Researcher: The target is a bacterial HepT-like domain-containing protein.

Target sequence: MEETKIALFLADFDHQVAQINNIYERLEIKSKALSKNKVTSETVESAGYWLHNLYCAYEDLFKIVSSFWENNIRGDGSFHQSLIRRMLLNIEGVRPSLLSEKAFTHLDELRSFRHVFRHAYSYGLDDERVIHLINRILNNKNIPLVEIQRFKEKVTTLIASRKDSP

Starting minibinder: MRARRSLSPEQRERLIRAARQGRFLSEEDQALLADAFREDFGPDREERDRDSFESAYSGAGASAEDTRQDFFHFLRFKIQRAYDDD

A model of the two together, with the target as the first chain:
């Protein structure tokens, strides 16, 4: 029973990381397209949409982590912090942190863009801002990805070493 | 018929989930989106937007499938924004 839940968690985690990498591949192609070919409003909007998808994919990873590790934490409202900010926490006796401050700062720029993207008063996105963000996100993608892999290694070791687990 | 918005709430939820997961859209969903987009924006707009994506991705290392998937995800996004604006 517990082994099945652990196997499902690791499978969901790995699958979600694969989706994040799929979205990075899409963004790589878009970065090349926007630098090589004529920029149009349609292609800038599409790029903004995929940046939005990227953050949603990270958020879904954070939900997988939170659902599995934090599900039994008491004190509703004790986590007034946003989901991404909770990923900074080393929760004693529960789980290590998922993200360092550096990875958090990087991904928080993407989270902030999602808010702008959702609340745009016009359909025009700033091309230069979108292109700059894509390039920054791609250039630094390994910061969060390396840490996410390290988290998986730590929790795999933690699970293997649990001696009070039923 | 098309005046009532061509995507049901259930269809929209399924398509939003696919987008959040970065998943490729099925041929059935591609056809659904093409029909909905033509109804809401017209066939001339669909053709122009398709050509824009094909041109933008030319020589950028994208497969034809990758280009098509990005185009259909864009159609989904535009339809959703049109629904939200009404």
């Amino acid at each position: 029973m517990e082994e099945t839940k652990i196997a499902l968690f690791l499978a969901d985690f790995d699958h979600q990381v694969a989706q994040i990498n799929n979205i990075y591949e899409r963004l790589e192609i878009k970065s090349k397209a926007l630098s090589k070919n004529k920029v149009t409003s349609e292609t800038v909007e599409s790029a903004g949409y995929w940046l939005h998808n990227l953050y949603c994919a990270y958020e879904d990873l954070f939900k997988i982590v939170s659902s599995f590790w934090e599900n039994n934490i008491r004190g509703d409202g004790s986590f007034h912090q946003s989901l991404i900010r909770r990923m900074l926490l080393n929760i004693e006796g529960v789980r290590p942190s998922l993200l360092s401050e550096k990875a958090f700062t990087h991904l928080d720029e993407l989270r902030s863009f999602r808010h702008v993207f959702r609340h745009a008063y016009s359909y025009g996105l700033d091309d230069e801002r979108v292109i700059h963000l894509i390039n920054r996100i791609l250039n630094n993608k390994n910061i969060p990805l390396v840490e996410i892999q390290r988290f998986k290694e730590k929790v795999t070791t933690l699970i293997a070493s649990r001696k009070d687990s039923p | 018929m098309r005046a009532r918005r061509s995507l049901s709430p259930e269809q929209r939820e399924r398509l939003i989930r696919a987008a959040r997961q970065g998943r490729f859209l099925s041929e059935e969903d591609q056809a659904l989106l093409a029909d909905a987009f033509r109804e809401d924006f017209g066939p001339d707009r669909e053709e122009r937007d398709r050509d824009s994506f094909e041109s933008a991705y030319s020589g950028a290392g994208a497969s034809a499938e990758d280009t098509r998937q990005d185009f259909f995800h864009f159609l989904r996004f535009k339809i959703q924004r049109a629904y939200d604006d009404d």

Modeller: All structures and binding outcomes here are computed predictions, not measurements.

Researcher: For predicted binding, is the candidate changing binder alanine 19 to glycine and phenylalanine 74 to tyrosine an upgrade or a downgrade?

Modeller: An upgrade, and it becomes the incumbent. In helix 1, Ala19 only grazes target Tyr49 and Asn53, whereas Gly19 makes a backbone hydrogen bond to Asn53. In helix 4, Tyr74 lies against target Glu42 and Ser46, as Phe74 does. Losing a methyl may let the backbone approach, but neither substitution can be credited alone.

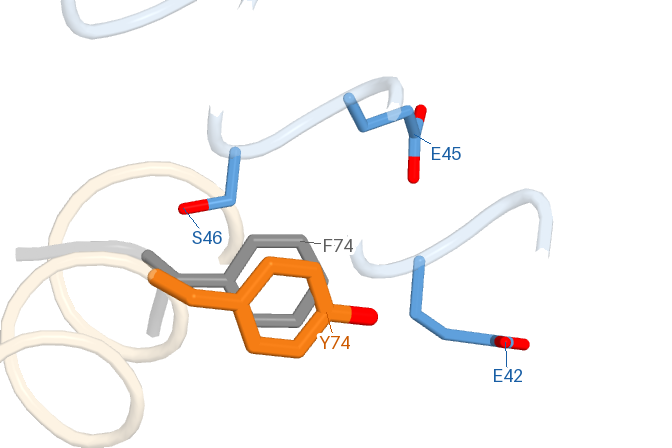
Binder phenylalanine 74 to tyrosine beside target Glu42, Glu45 and Ser46, with the old side chain gray, the new one orange and target residues blue. The close-ups each come from a single predicted structure, whose polar contacts are dashed; the text counts only contacts that most of the models share.

Researcher: Does aspartate 70 to asparagine enhance predicted binding?

Modeller: No, it reduces it greatly. Asp70, in helix 4, forms salt bridges with target Arg26 and Lys30. Asn70 is similar in size but neutral, and manages only a hydrogen bond to Lys30. This basic patch probably needs a negative partner.

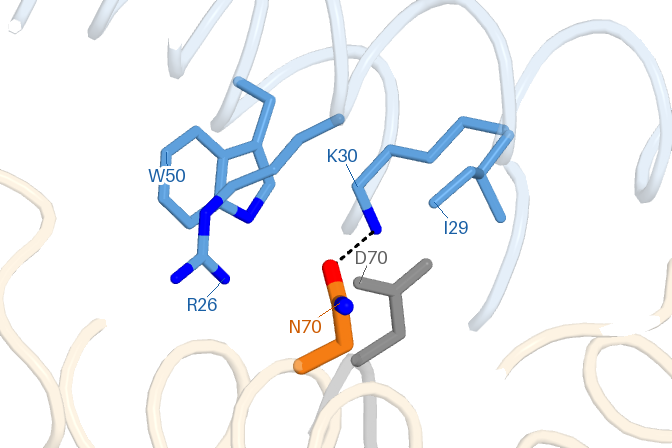
Aspartate 70 to asparagine, with target Arg26, Ile29, Lys30 and Trp50.

Researcher: Rate glycine 19 to alanine plus aspartate 70 to tyrosine as positive, negative or null for predicted affinity.

Modeller: Strongly negative, most likely. No reliable bound arrangement emerges. The pair restores the methyl where glycine bonds to target Asn53 and removes the charge facing Arg26 and Lys30, so this candidate cannot apportion the loss.

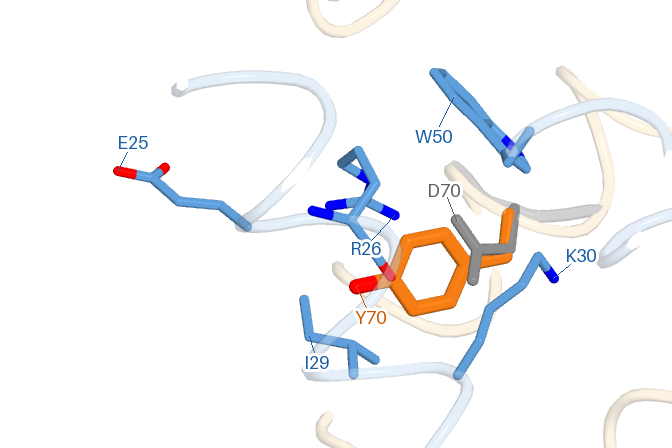
Aspartate 70 to tyrosine, overlaid on the earlier design's pose, near target Arg26, Lys30 and Trp50.

Researcher: Verdict on tyrosine 57 to methionine?

Modeller: Predicted to be highly detrimental. Tyr57, in helix 3, rests on target Ile29 and Ala33 and hydrogen-bonds to Lys30. With methionine the binder's placement is uncertain; a flexible chain presumably cannot replace both ring and hydroxyl.

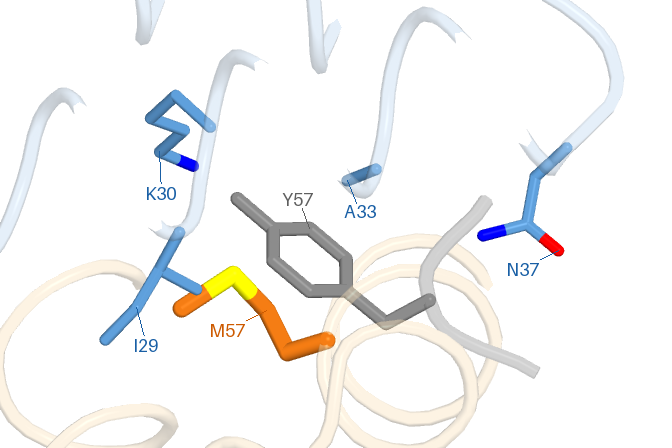
Tyrosine 57 to methionine, with target Ile29, Lys30, Ala33 and Asn37.

Researcher: Explain what phenylalanine 53 to asparagine plus serine 58 to histidine does to binding.

Modeller: It is predicted to impair binding severely, leaving no dependable complex. Phe53, in helix 3, covers target Glu42, Thr43 and Ser46, while loop residue Ser58 makes a backbone hydrogen bond to Asn37. Small, polar asparagine would cover less surface, though histidine may also contribute.

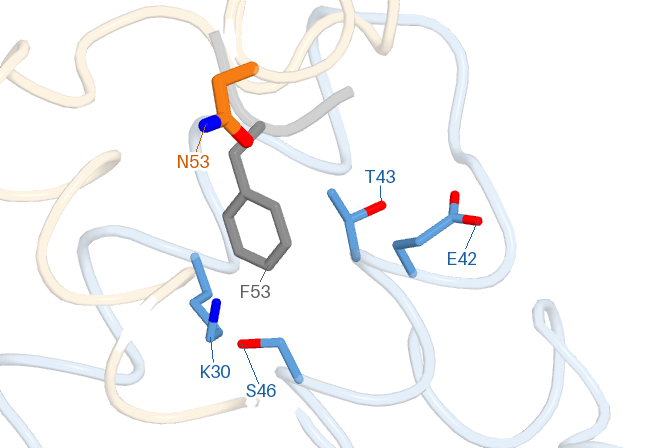
Phenylalanine 53 to asparagine, overlaid on the earlier design's pose, near target Glu42, Thr43 and Ser46.

Researcher: Is histidine 73 to leucine a predicted upgrade or downgrade?

Modeller: A large downgrade. Both side chains sit against target Trp50 from helix 4, so the contacts don't explain it. Histidine's flat, polar ring may suit tryptophan better than an aliphatic group does.

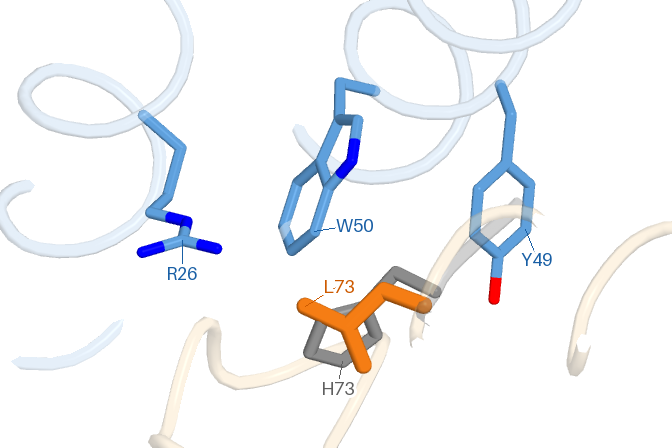
Histidine 73 to leucine, with target Arg26, Tyr49 and Trp50.

Researcher: Does glutamine 21 to asparagine with alanine 60 to lysine enhance modelled binding?

Modeller: No, it reduces it. In helix 1, the shorter Asn21 still touches target Gln19 but loses Gln21's backbone hydrogen bond to Asn22. Loop residue Ala60 meets target Ala33 and Lys36; Lys60 keeps only Lys36, bringing like charges together. Either change could be responsible.

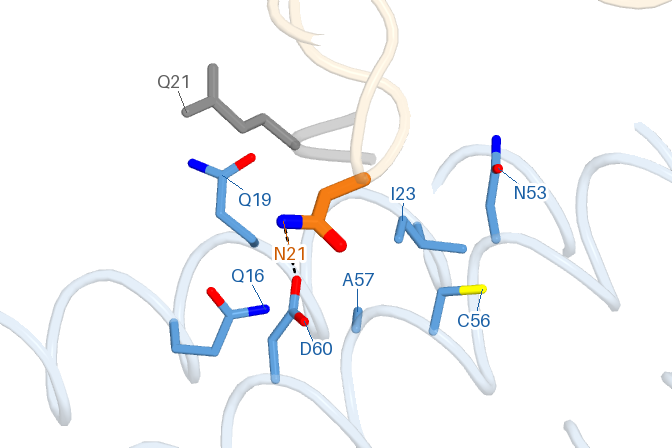
Glutamine 21 to asparagine, with target residues including Gln19, Ile23 and Asn53.

Researcher: How does aspartate 70 to tyrosine alone rate for predicted affinity?

Modeller: Strongly negative, most likely. The binder finds no convincing placement, even with its Gly19 intact. As with asparagine, the likely cost is the charge that pairs with target Arg26 and Lys30.

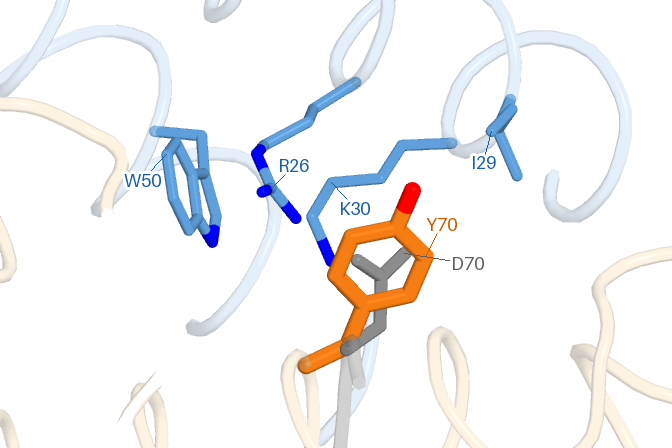
Aspartate 70 to tyrosine, with target Arg26, Ile29, Lys30 and Trp50.

Researcher: Verdict on alanine 56 to lysine with serine 58 to histidine?

Modeller: Detrimental, by prediction. Ala56, in helix 3, touches target Thr43 and makes a backbone hydrogen bond to Asn37. Lys56 keeps Thr43, reaches Val39 and bonds to the Lys38 backbone, while His58 makes no lasting contact. Neither position holds Asn37 now, which may outweigh the gains.

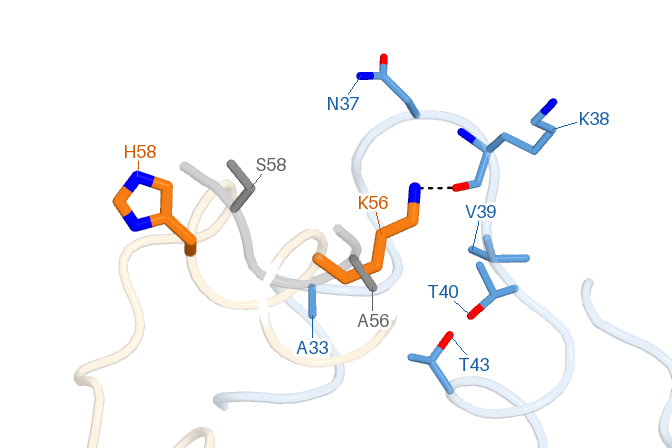
Alanine 56 to lysine and serine 58 to histidine, with target Asn37, Lys38, Val39 and Thr43.

Researcher: What does alanine 56 to lysine with aspartate 70 to valine do to binding?

Modeller: It is expected to impair binding badly, and no trustworthy arrangement appears. Valine cannot form salt bridges with target Arg26 and Lys30, which fits the other losses at binder position 70, but the lysine's share is unknown.

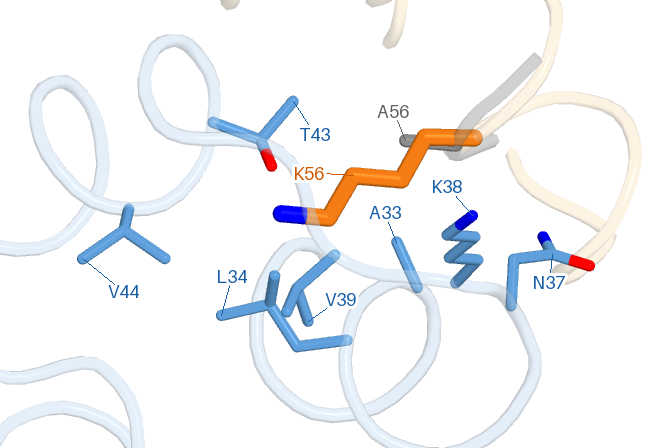
Alanine 56 to lysine, overlaid on the earlier design's pose, near target Asn37, Lys38, Val39 and Thr43.

Researcher: Is tyrosine 57 to tryptophan an upgrade or a downgrade?

Modeller: A large predicted downgrade. Trp57 leans on target Lys30 and Ala33 but loses the Ile29 contact and the hydrogen bond to Lys30. Binder Asp70 also trades its salt bridge with target Arg26 for hydrogen bonds to Ser46 and Trp50. Taken with methionine, this suggests that tyrosine's shape and hydroxyl matter more than hydrophobic bulk.

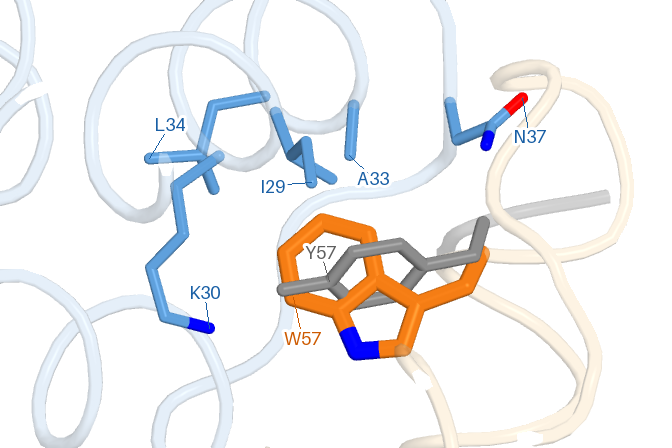
Tyrosine 57 to tryptophan, with target Ile29, Lys30, Ala33, Leu34 and Asn37.

Researcher: Does aspartate 49 to glutamate enhance predicted binding?

Modeller: No, it reduces it. Asp49, in helix 3, nestles against target Glu42 despite their like charges. Glu49 keeps the repulsion without the packing, and binder Ser52 and Phe53 lose their packing against target Thr40 and Thr43, respectively. The longer acid may unsettle this stretch.

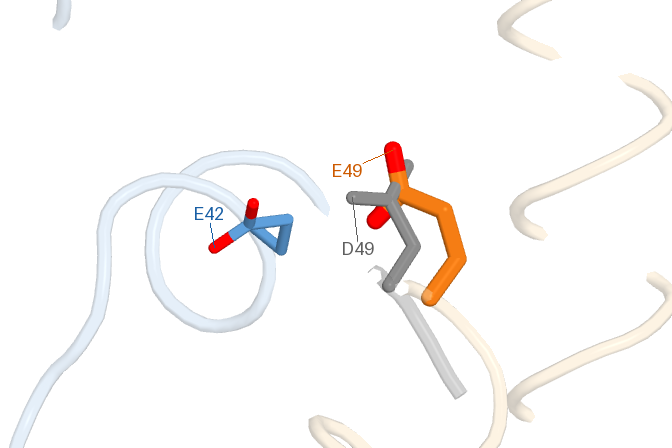
Aspartate 49 to glutamate, with target Glu42.

Researcher: Rate arginine 76 to phenylalanine for predicted affinity.

Modeller: Strongly positive, most likely, so this candidate becomes the incumbent. Arg76, in helix 4, lies against target Tyr49 and hydrogen-bonds to it, yet Phe76 hardly reaches it. The contacts don't account for the gain. Removing a flexible charge or steadying the binder's own fold might help, but that is conjecture.

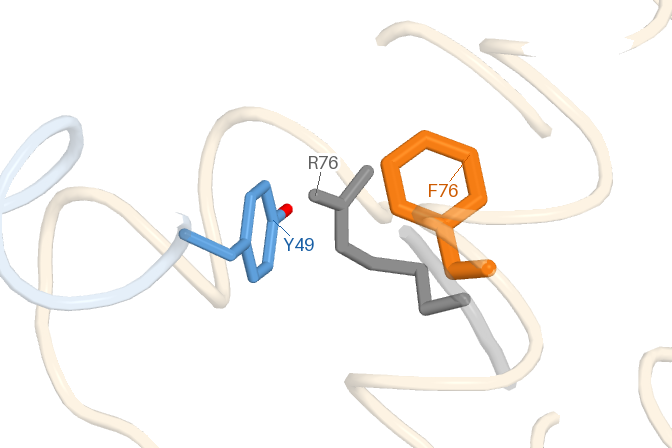
Arginine 76 to phenylalanine, with target Tyr49.

Researcher: Verdict on phenylalanine 24 to tyrosine?

Modeller: Predicted to be about neutral, so the incumbent stays. Either ring only brushes target Arg26 from this binder loop, and the added hydroxyl apparently finds nothing useful to do.

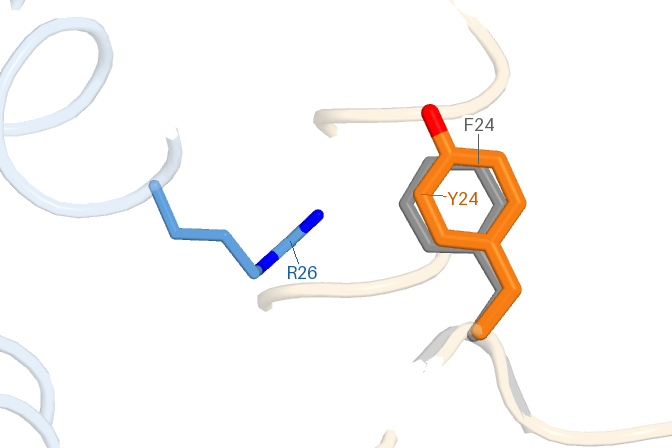
Phenylalanine 24 to tyrosine, with target Arg26.

Researcher: Explain what arginine 20 to valine with histidine 73 to valine does to binding.

Modeller: It sharply impairs predicted binding, with no credible complex. In the incumbent, Arg20 extends from helix 1 to target Cys56, and His73 meets Trp50. Short, branched valines may reach neither and are less comfortable in helices. The earlier leucine result makes position 73 a suspect without clearing position 20.

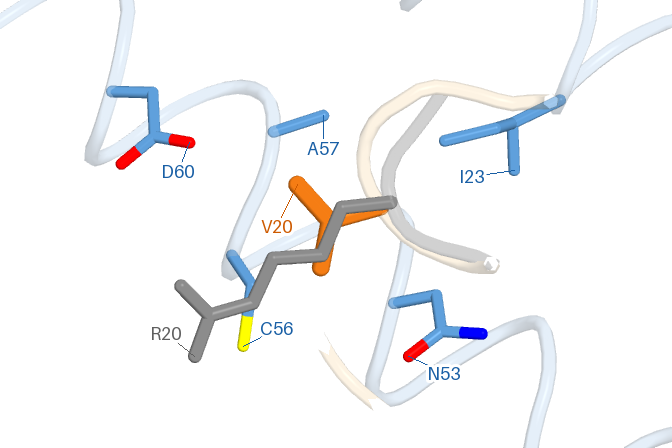
Arginine 20 to valine, with target Ile23, Asn53, Cys56, Ala57 and Asp60.

Researcher: Is serine 52 to isoleucine with alanine 60 to valine a predicted upgrade or downgrade?

Modeller: An upgrade, and the new incumbent. In helix 3, Ile52 replaces serine's hydrogen bonds to target Thr40 and Glu42 with packing on the same residues. Val60 keeps target Lys36 and meets Lys32 instead of Ala33, while binder Ala56 loses touch with target Thr43. Both new side chains plausibly cover the carbon portions of polar residues, though their effects cannot be separated.

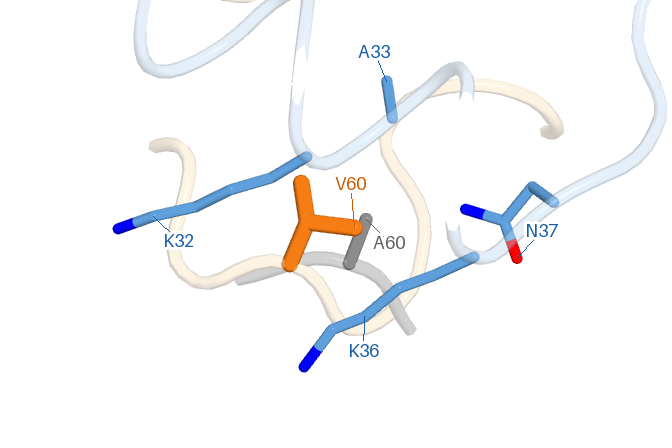
Alanine 60 to valine, with target Lys32, Ala33, Lys36 and Asn37.

Researcher: Which design is best overall?

Modeller: That last incumbent, which carries Gly19, Ile52, Val60, Tyr74 and Phe76. It has a confidently modelled interface and is predicted to bind far better than the starting design.

Final sequence: MRARRSLSPEQRERLIRAGRQGRFLSEEDQALLADAFREDFGPDREERDRDIFESAYSGVGASAEDTRQDFFHYLFFKIQRAYDDD

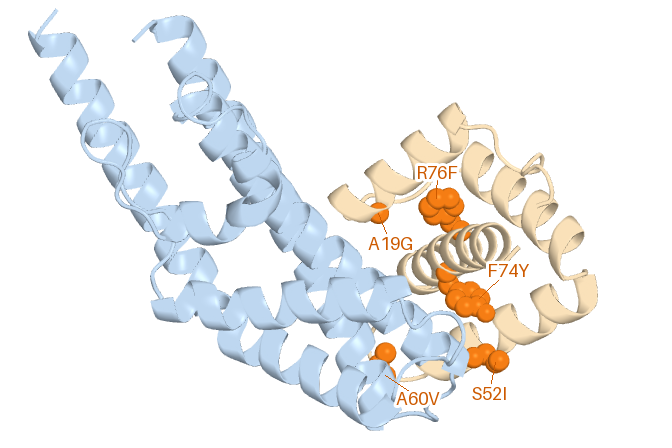
The whole final complex, with the target pale blue, the binder pale orange and side chains that differ from the start as orange spheres.

Researcher: What does this target want from a binder?

Modeller: The predictions favor acids facing its basic patch: in the final design, binder Asp70 pairs with target Lys30, and Asp66 with Arg26. They also favor particular rings: binder Tyr57 against target Ile29, Lys30 and Ala33, His73 against Trp50, and probably Phe53 over Glu42, Thr43 and Ser46. Binder Phe77 on target Tyr49 and Phe117, and Lys78 paired with Glu45, extend the interface, though no candidate tests them.

Phenylalanine is preferred to arginine at binder position 76, for unclear reasons. Gly19 with Tyr74, and the branched hydrophobics Ile52 with Val60, are favored as pairs. Small residues at 56 and 58 seem to preserve backbone bonds to target Asn37. The predictions argue against removing the charge at binder position 70, replacing the rings at 57 or 73, or lengthening the acid at 49 beside target Glu42.